Interviewer: The target is the DUF3889 domain-containing protein from Ammoniphilus.

Target sequence: MKNSPRFFPRTFLTCLLLIFVFTQSIYAQEQEPDYAKWGEAAIAEVKKQYPESQETDYEYLGRKRVSQTESQDTFEFRVTTGGQKKLVRAYVSFHPQTNKLVRVRLTEVQP

Starting minibinder: SEEKLKELLKRGLKALEAAIERAKKDGRIGYNAFQRDYEGIATFKAYYRIDEDGNVNIISMRLIPKQ

Predicted structure:
Amino acid sequence: MKNSPRFFPRTFLTCLLLIFVFTQSIYAQEQEPDYAKWGEAAIAEVKKQYPESQETDYEYLGRKRVSQTESQDTFEFRVTTGGQKKLVRAYVSFHPQTNKLVRVRLTEVQP
Amino acid sequence: SEEKLKELLKRGLKALEAAIERAKKDGRIGYNAFQRDYEGIATFKAYYRIDEDGNVNIISMRLIPKQ
């Protein structure tokens, strides 16, 4: 009697991801989301302050208008530093009409 | 090489699956991104969305070779 795999849902998910890759995802979705530019600025700053982290996962937490000349995108990263996982929020400010970067600020989030 | 890039794509997809499972466990509803660097060869990037029911929609996925 062989044990049934207890990871059946993970195997199914992996198959679904492979099917998506083969059928459509890469070619049909060449456009990046409009926040991706600011996400790249956040990644660059995270890599500067946390150079040990090789993976940078983030959640986009949204955009708010700070003033008529400043908007802010917020990203939350999982980073590894000194063997510890931390949450870091990146606040990316930009001018909404010129699309110029204003600043990037990182803050460690306490659990 | 093209064969190496295909191998890295498969490894990137497995890493993305794990990252999505972590994001679902953390309750990250909304727009997410995943990136993994493969030591000077390529960078795997993915943008995805998780809805309130836990369904995942891949927005874009690319393996970008470094030059």
């Amino acid at each position: 009697m062989k044990n049934s795999p207890r990871f059946f849902p993970r195997t199914f998910l992996t198959c679904l991801l492979l099917i998506f890759v083969f059928t459509q995802s890469i070619y049909a979705q060449e456009q990046e989301p409009d926040y991706a530019k600011w996400g790249e600025a956040a990644i660059a700053e995270v890599k500067k302050q946390y150079p040990e982290s090789q993976e940078t996962d983030y959640e986009y937490l949204g955009r708010k208008r700070v003033s008529q000349t400043e908007s802010q995108d917020t990203f939350e990263f999982r980073v590894t530093t000194g063997g510890q996982k931390k949450l870091v929020r990146a606040y990316v400010s930009f001018h909404p009409q010129t699309n110029k970067l204003v600043r990037v600020r990182l803050t460690e989030v306490q659990p | 090489s093209e064969e190496k890039l295909k191998e890295l794509l498969k490894r990137g997809l497995k890493a993305l699956e794990a990252a999505i499972e972590r994001a679902k466990k953390d309750g990250r509803i909304g727009y997410n991104a995943f990136q993994r660097d493969y030591e000077g060869i390529a960078t795997f990037k993915a943008y995805y969305r998780i809805d309130e029911d836990g369904n995942v929609n891949i927005i874009s996925m690319r393996l970008i070779p470094k030059q």

Designer: All structures and effects on binding here come from computational predictions of the complex, not from measurements.

Interviewer: Trial 1 is Y47N, in the binder's second strand. What happens?

Designer: Predicted binding is reduced. The tyrosine lies against the target's E32, P33 and A36, while asparagine only grazes that area. A small polar amide is probably a poor partner for the nonpolar P33. The starting design remains the current lead.

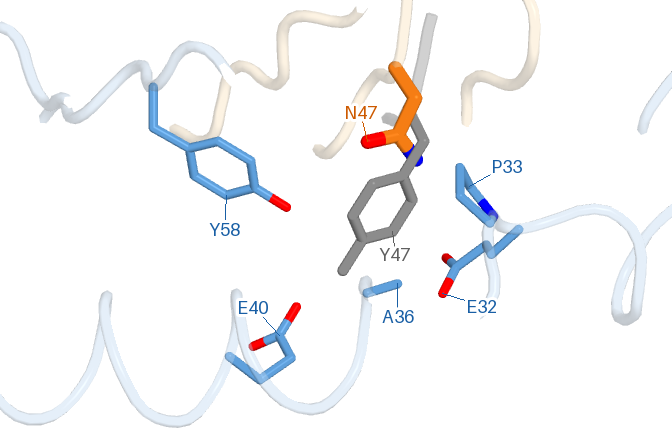
Y47N beside target E32, P33 and A36, with the old side chain gray, the new one orange and target residues blue. Each close-up shows one of several predicted models, with close polar atoms joined by dashes; some don't hold up in repeat predictions, and the text doesn't count them.

Interviewer: What about Q35E+R36F, in the first strand?

Designer: Predicted binding is greatly reduced, and no reliable bound arrangement emerges. Originally, binder R36 forms a salt bridge with target E55, and Q35 sits loosely near target E40 and D57. Adding negative charge and removing positive charge beside these acids may be unfavorable, but the trial cannot separate the changes.

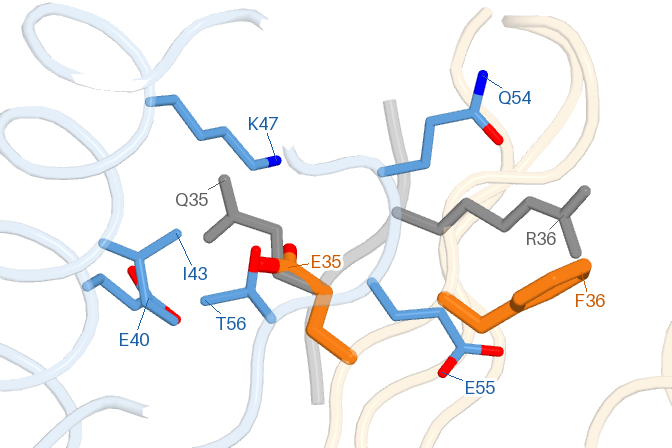
Q35E+R36F with target E40, I43, K47, Q54, E55 and T56.

Interviewer: And A23W, in the helix?

Designer: It leaves predicted binding essentially unchanged. Alanine has no consistent contact, whereas tryptophan hydrogen-bonds to target D57 and rests against Y58, E59 and R78. However, the binder shifts and its Y31 loses contact with target Y35, which may offset the gains. The change is not kept.

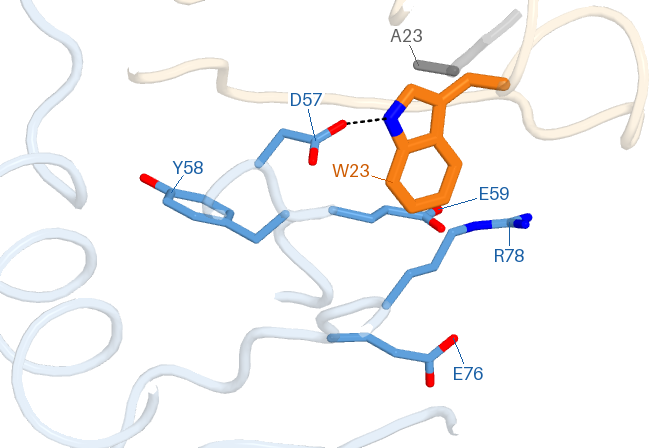
A23W with target D57, Y58, E59 and R78.

Interviewer: What does I59L do in the third strand?

Designer: It reduces predicted binding. Isoleucine sits against target P33, but leucine merely brushes target Q31, and binder R36 stops packing against target E55. The side chains are equally large and similarly nonpolar, so their different branching may matter.

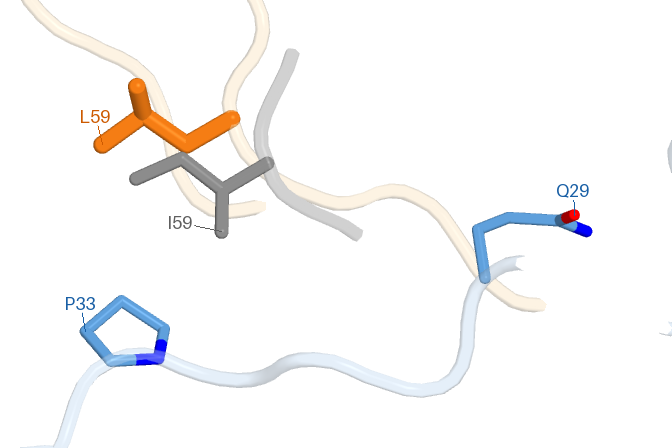
I59L with target Q29 and P33.

Interviewer: Trial 5 combines Y31H+A33G in the first strand.

Designer: Predicted binding is improved, making this the current lead. Histidine keeps the tyrosine's packing against target Y35 and Y60 and its backbone hydrogen bond with Y60, and adds a hydrogen bond to Y35. Glycine gives up packing against target Y58 but preserves the backbone bond to it.

Elsewhere, binder Q35 settles against target I43, and binder R22 replaces R36 as the partner of target E55. Smaller residues may let the paired strands fit better, though neither change can be credited alone.

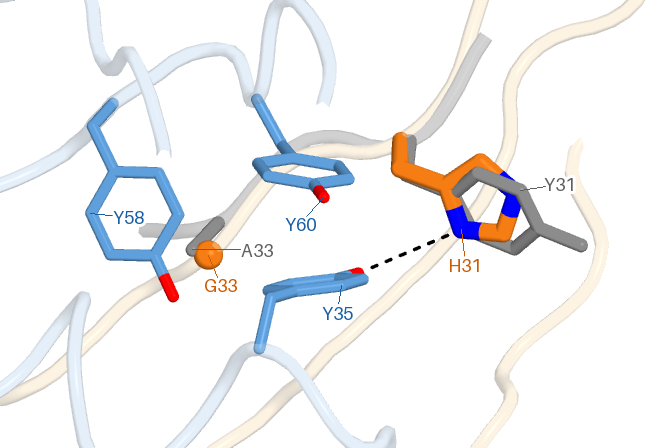
Y31H+A33G with target Y35, Y58 and Y60.

Interviewer: How does K45S fare in the second strand?

Designer: Predicted binding is reduced. Lysine forms a salt bridge with E40 on the target's helix, and the short, neutral serine finds no lasting partner. The bridge from binder R22 to target E55 also goes. A long, positive side chain seems useful at position 45.

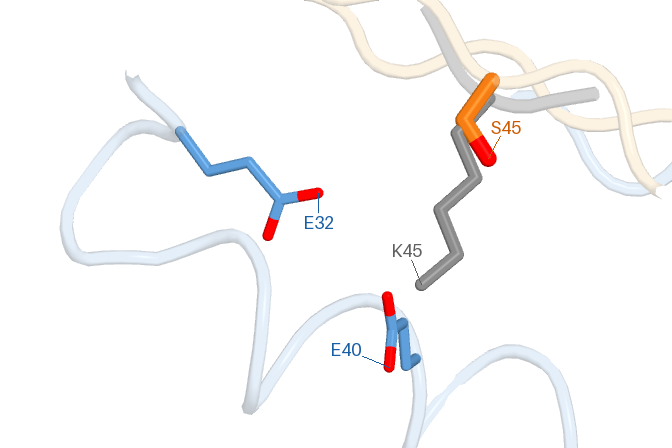
K45S with target E32 and E40.

Interviewer: Next is R28K+I58L, in a loop and the third strand.

Designer: There is no real change in predicted binding. Lysine loses the arginine's packing against target Y58 and E59 and stays near the like-charged R78. Leucine reaches target F20, where isoleucine has no regular contact. The effects may cancel or both be small, and neither change is kept.

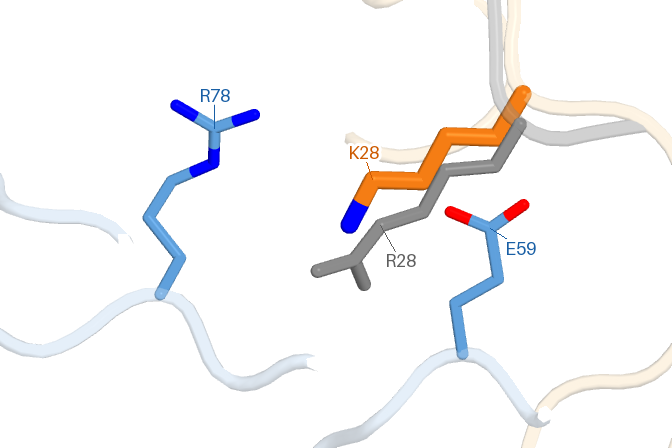
R28K with target E59 and R78, the old binder overlaid on the new pose.

Interviewer: What about S60D, also in the third strand?

Designer: Predicted binding stays about the same. Serine only skims the target, while aspartate presses against target E32, bringing negative charges together. Binder R28 also regains a salt bridge with target E59. Added contact may balance the repulsion, and the current lead keeps serine.

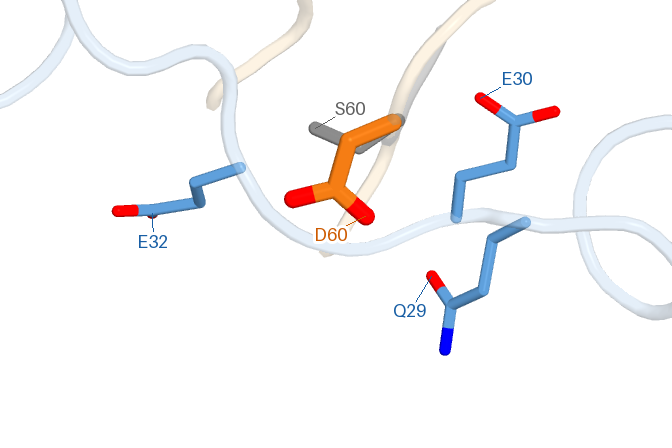
S60D with target Q29, E30 and E32, the old binder overlaid on the new pose.

Interviewer: Trial 9 returns to position 47 with Y47T.

Designer: Predicted binding is unchanged. Threonine loses the tyrosine's contacts with target E32 and A36 but still sits against P33. The binder shifts, bringing its S60 onto target E32. Since asparagine loses the P33 packing and fares worse, some nonpolar contact there may matter more than an aromatic ring. Tyrosine stays.

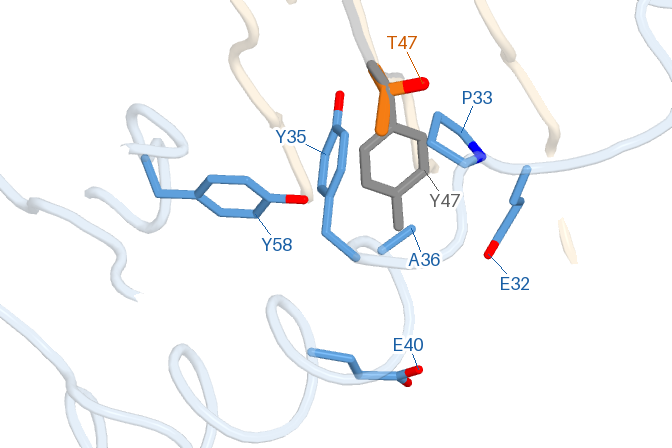
Y47T with target E32, P33 and A36.

Interviewer: And N32H, in the first strand?

Designer: This improves predicted binding and joins the current lead. Asparagine makes only glancing contacts, whereas histidine lies against target E59. Its flat, polar ring plausibly covers the glutamate better. Binder I58 also meets target F20, although binder R28 loses its packing on target E59, and binder H31 its hydrogen bond to target Y35.

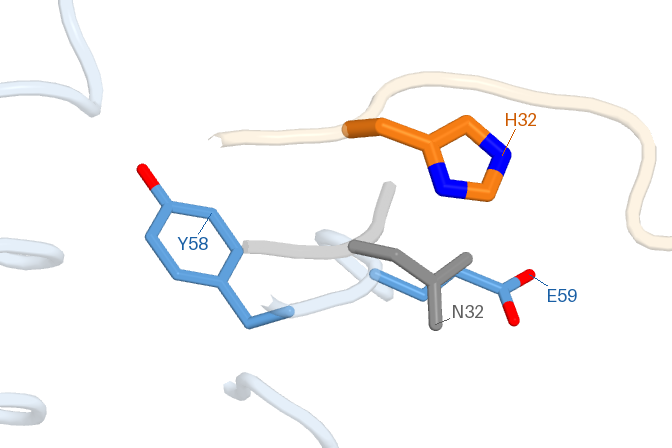
N32H with target Y58 and E59.

Interviewer: What comes of I59E?

Designer: Predicted binding is about the same, so isoleucine stays. In this lead it only brushes the target around P33, as does glutamate, and binder I58 leaves target F20. The contacts don't explain why a charge is tolerated here when leucine is not in the starting design, but they argue against a strict need for a nonpolar residue.

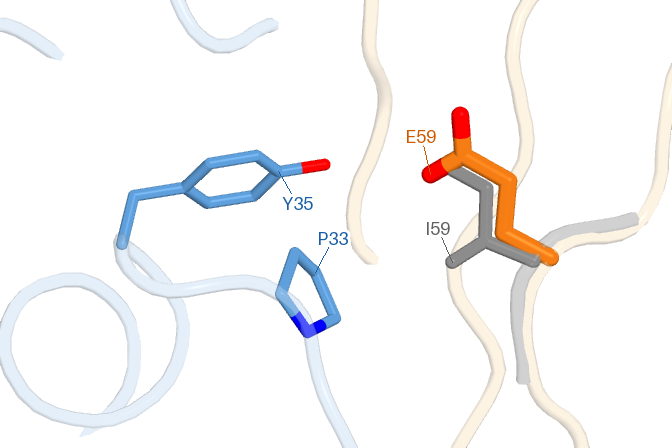
I59E with target P33 and Y35, the old binder overlaid on the new pose.

Interviewer: How about D37T, in the first strand?

Designer: It leaves predicted binding unchanged. Aspartate forms a salt bridge with target K47, which the neutral threonine hardly reaches. That bridge apparently adds little, perhaps because water competes for both charges. The change is not carried forward.

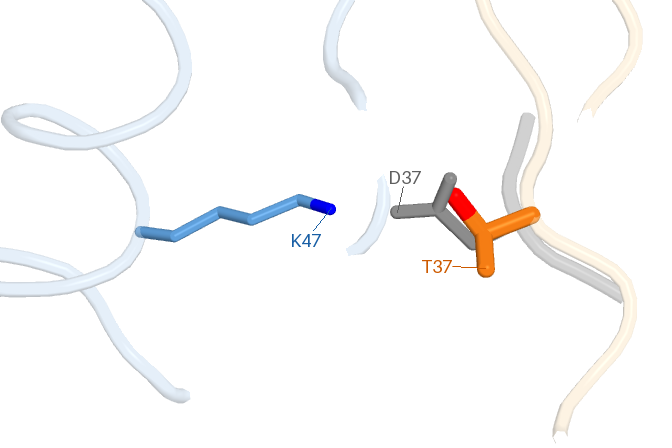
D37T with target K47.

Interviewer: Trial 13 is Q35T, in the same strand.

Designer: Predicted binding is improved, and this becomes the current lead. Threonine gives up the glutamine's packing against target I43 but keeps the backbone hydrogen bond to target T56. Binder R28 now rests against target E59 and R78. Threonine's branched side chain favors strand geometry, so it may steady this segment.

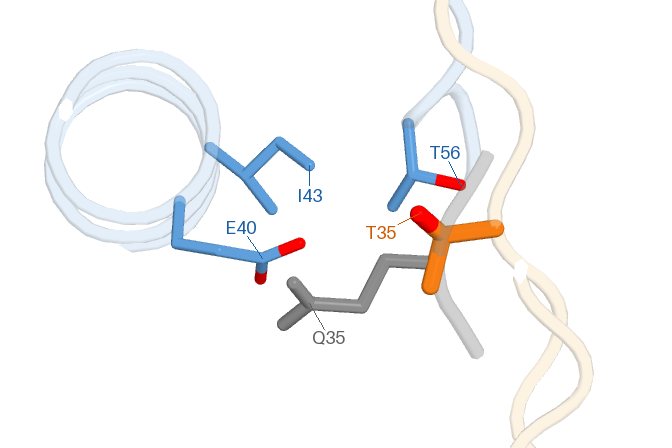
Q35T with target E40, I43 and T56.

Interviewer: What do I59L+R62Y do in the third strand?

Designer: Together they reduce predicted binding. Leucine loosens the isoleucine's contact with target P33. Tyrosine packs against and hydrogen-bonds to target E32, where arginine only grazes Q29. But the binder shifts, and its R28, T35 and R36 lose their contacts with target R78, T56 and D57, respectively. Leucine is suspect given trial 4, though the tyrosine's share is unknown.

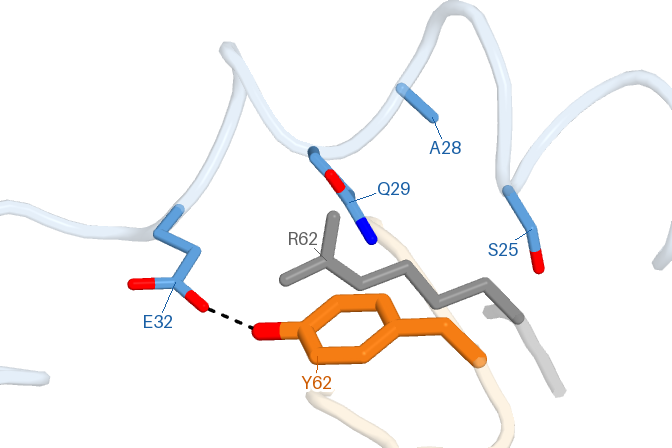
R62Y with target S25, A28, Q29 and E32.

Interviewer: And R28P+H31L, in the loop and first strand?

Designer: Predicted binding is sharply reduced. Proline loses the arginine's salt bridge with target E59 and its packing against E59 and R78, and may also constrain the loop. Leucine keeps the histidine's contacts with target Y35 and Y60, including the backbone bond. That points toward proline, but neither change is tested alone.

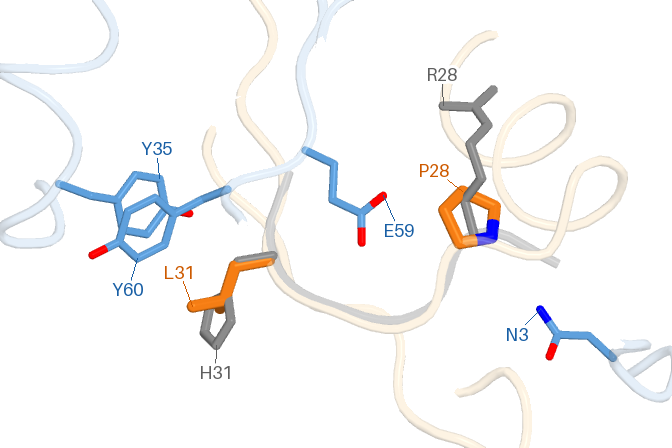
R28P+H31L with target Y35, E59 and Y60, the old binder overlaid on the new pose.

Interviewer: Trial 16 takes R36F by itself.

Designer: Predicted binding is reduced. Phenylalanine lies against target Q54 and E55 but cannot replace the arginine's salt bridge with D57. Binder T35 also loses its bond to target T56. This acidic stretch seems to prefer a positive partner. The drop is less severe than with Q35E+R36F, though the surrounding design differs too.

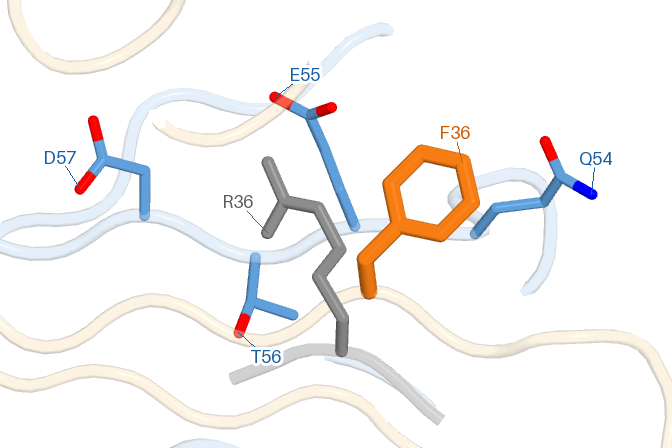
R36F with target Q54, E55, T56 and D57.

Interviewer: What happens with H32S?

Designer: Here predicted binding is reduced. Serine trades the histidine's packing against target E59 for a hydrogen bond to the backbone of target Y58. Binder T35 and R36 lose their links to target T56 and D57. With asparagine also ranking below histidine, the ring's broader surface appears to matter.

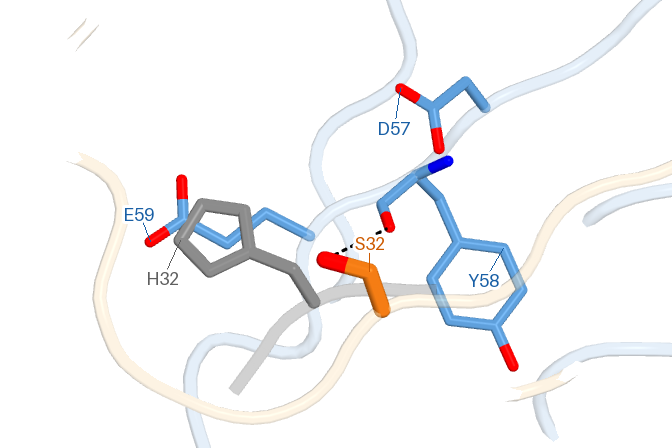
H32S with target D57, Y58 and E59.

Interviewer: How does D37T behave in this later lead?

Designer: Once more, predicted binding is unchanged. The salt bridge with target K47 disappears, while binder T35 gains a backbone hydrogen bond to target D57. The bridge looks dispensable in both settings, and the current lead stands.

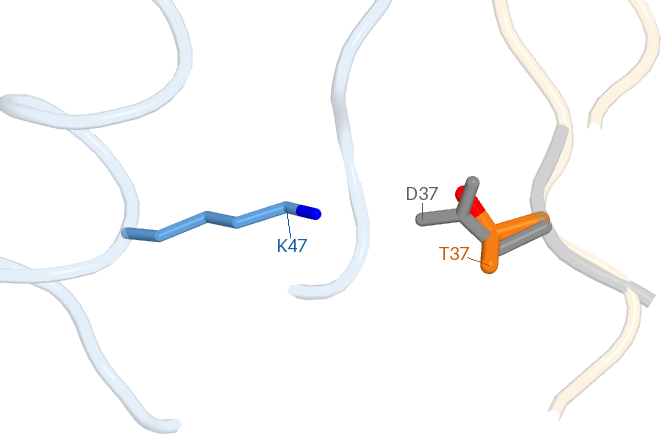
D37T in the later lead, with target K47.

Interviewer: And K6H, in the helix?

Designer: Predicted binding is unaffected. Neither lysine nor histidine touches the target consistently, so there is probably little to gain or lose. Lysine stays.

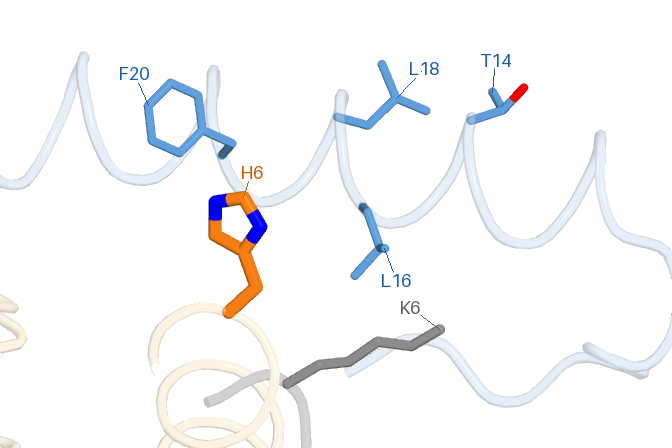
K6H with target T14, L16, L18 and F20.

Interviewer: Which design is best overall?

Designer: The one from trial 13, carrying Y31H+N32H+A33G+Q35T. Its predicted binding is greatly improved over the start, and its interface is modelled with confidence.

Final sequence: SEEKLKELLKRGLKALEAAIERAKKDGRIGHHGFTRDYEGIATFKAYYRIDEDGNVNIISMRLIPKQ

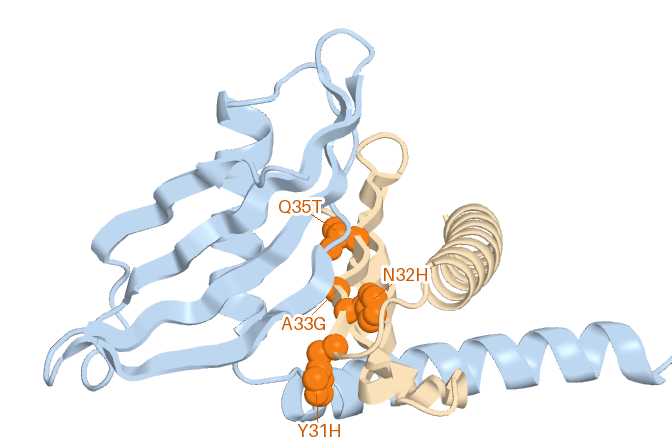
The whole final complex, with the target pale blue, the binder pale orange and the side chains that differ from the start as orange spheres.

Interviewer: What does this target want from a binder?

Designer: The predictions favor a strand running along target T56 to Y60, held by backbone hydrogen bonds from binder positions 31, 33 and 35. Every retained change lies in that strand. They favor histidine at 32 against target E59, threonine at 35, and, as a pair, histidine at 31 against target Y35 and Y60 with glycine at 33.

Around the strand, long positive side chains suit the target's acids: binder R36 with D57, K45 with E40, and probably R28 with E59. Near target P33, tyrosine or threonine serves at binder position 47, and isoleucine does better than leucine at 59. The binder's D37 bridge appears optional.

The predictions argue against asparagine at 47, serine at 32 or 45, phenylalanine at 36, and especially the pairs Q35E+R36F and R28P+H31L. They also caution against bulky additions that gain local contacts while displacing the binder from those it already has.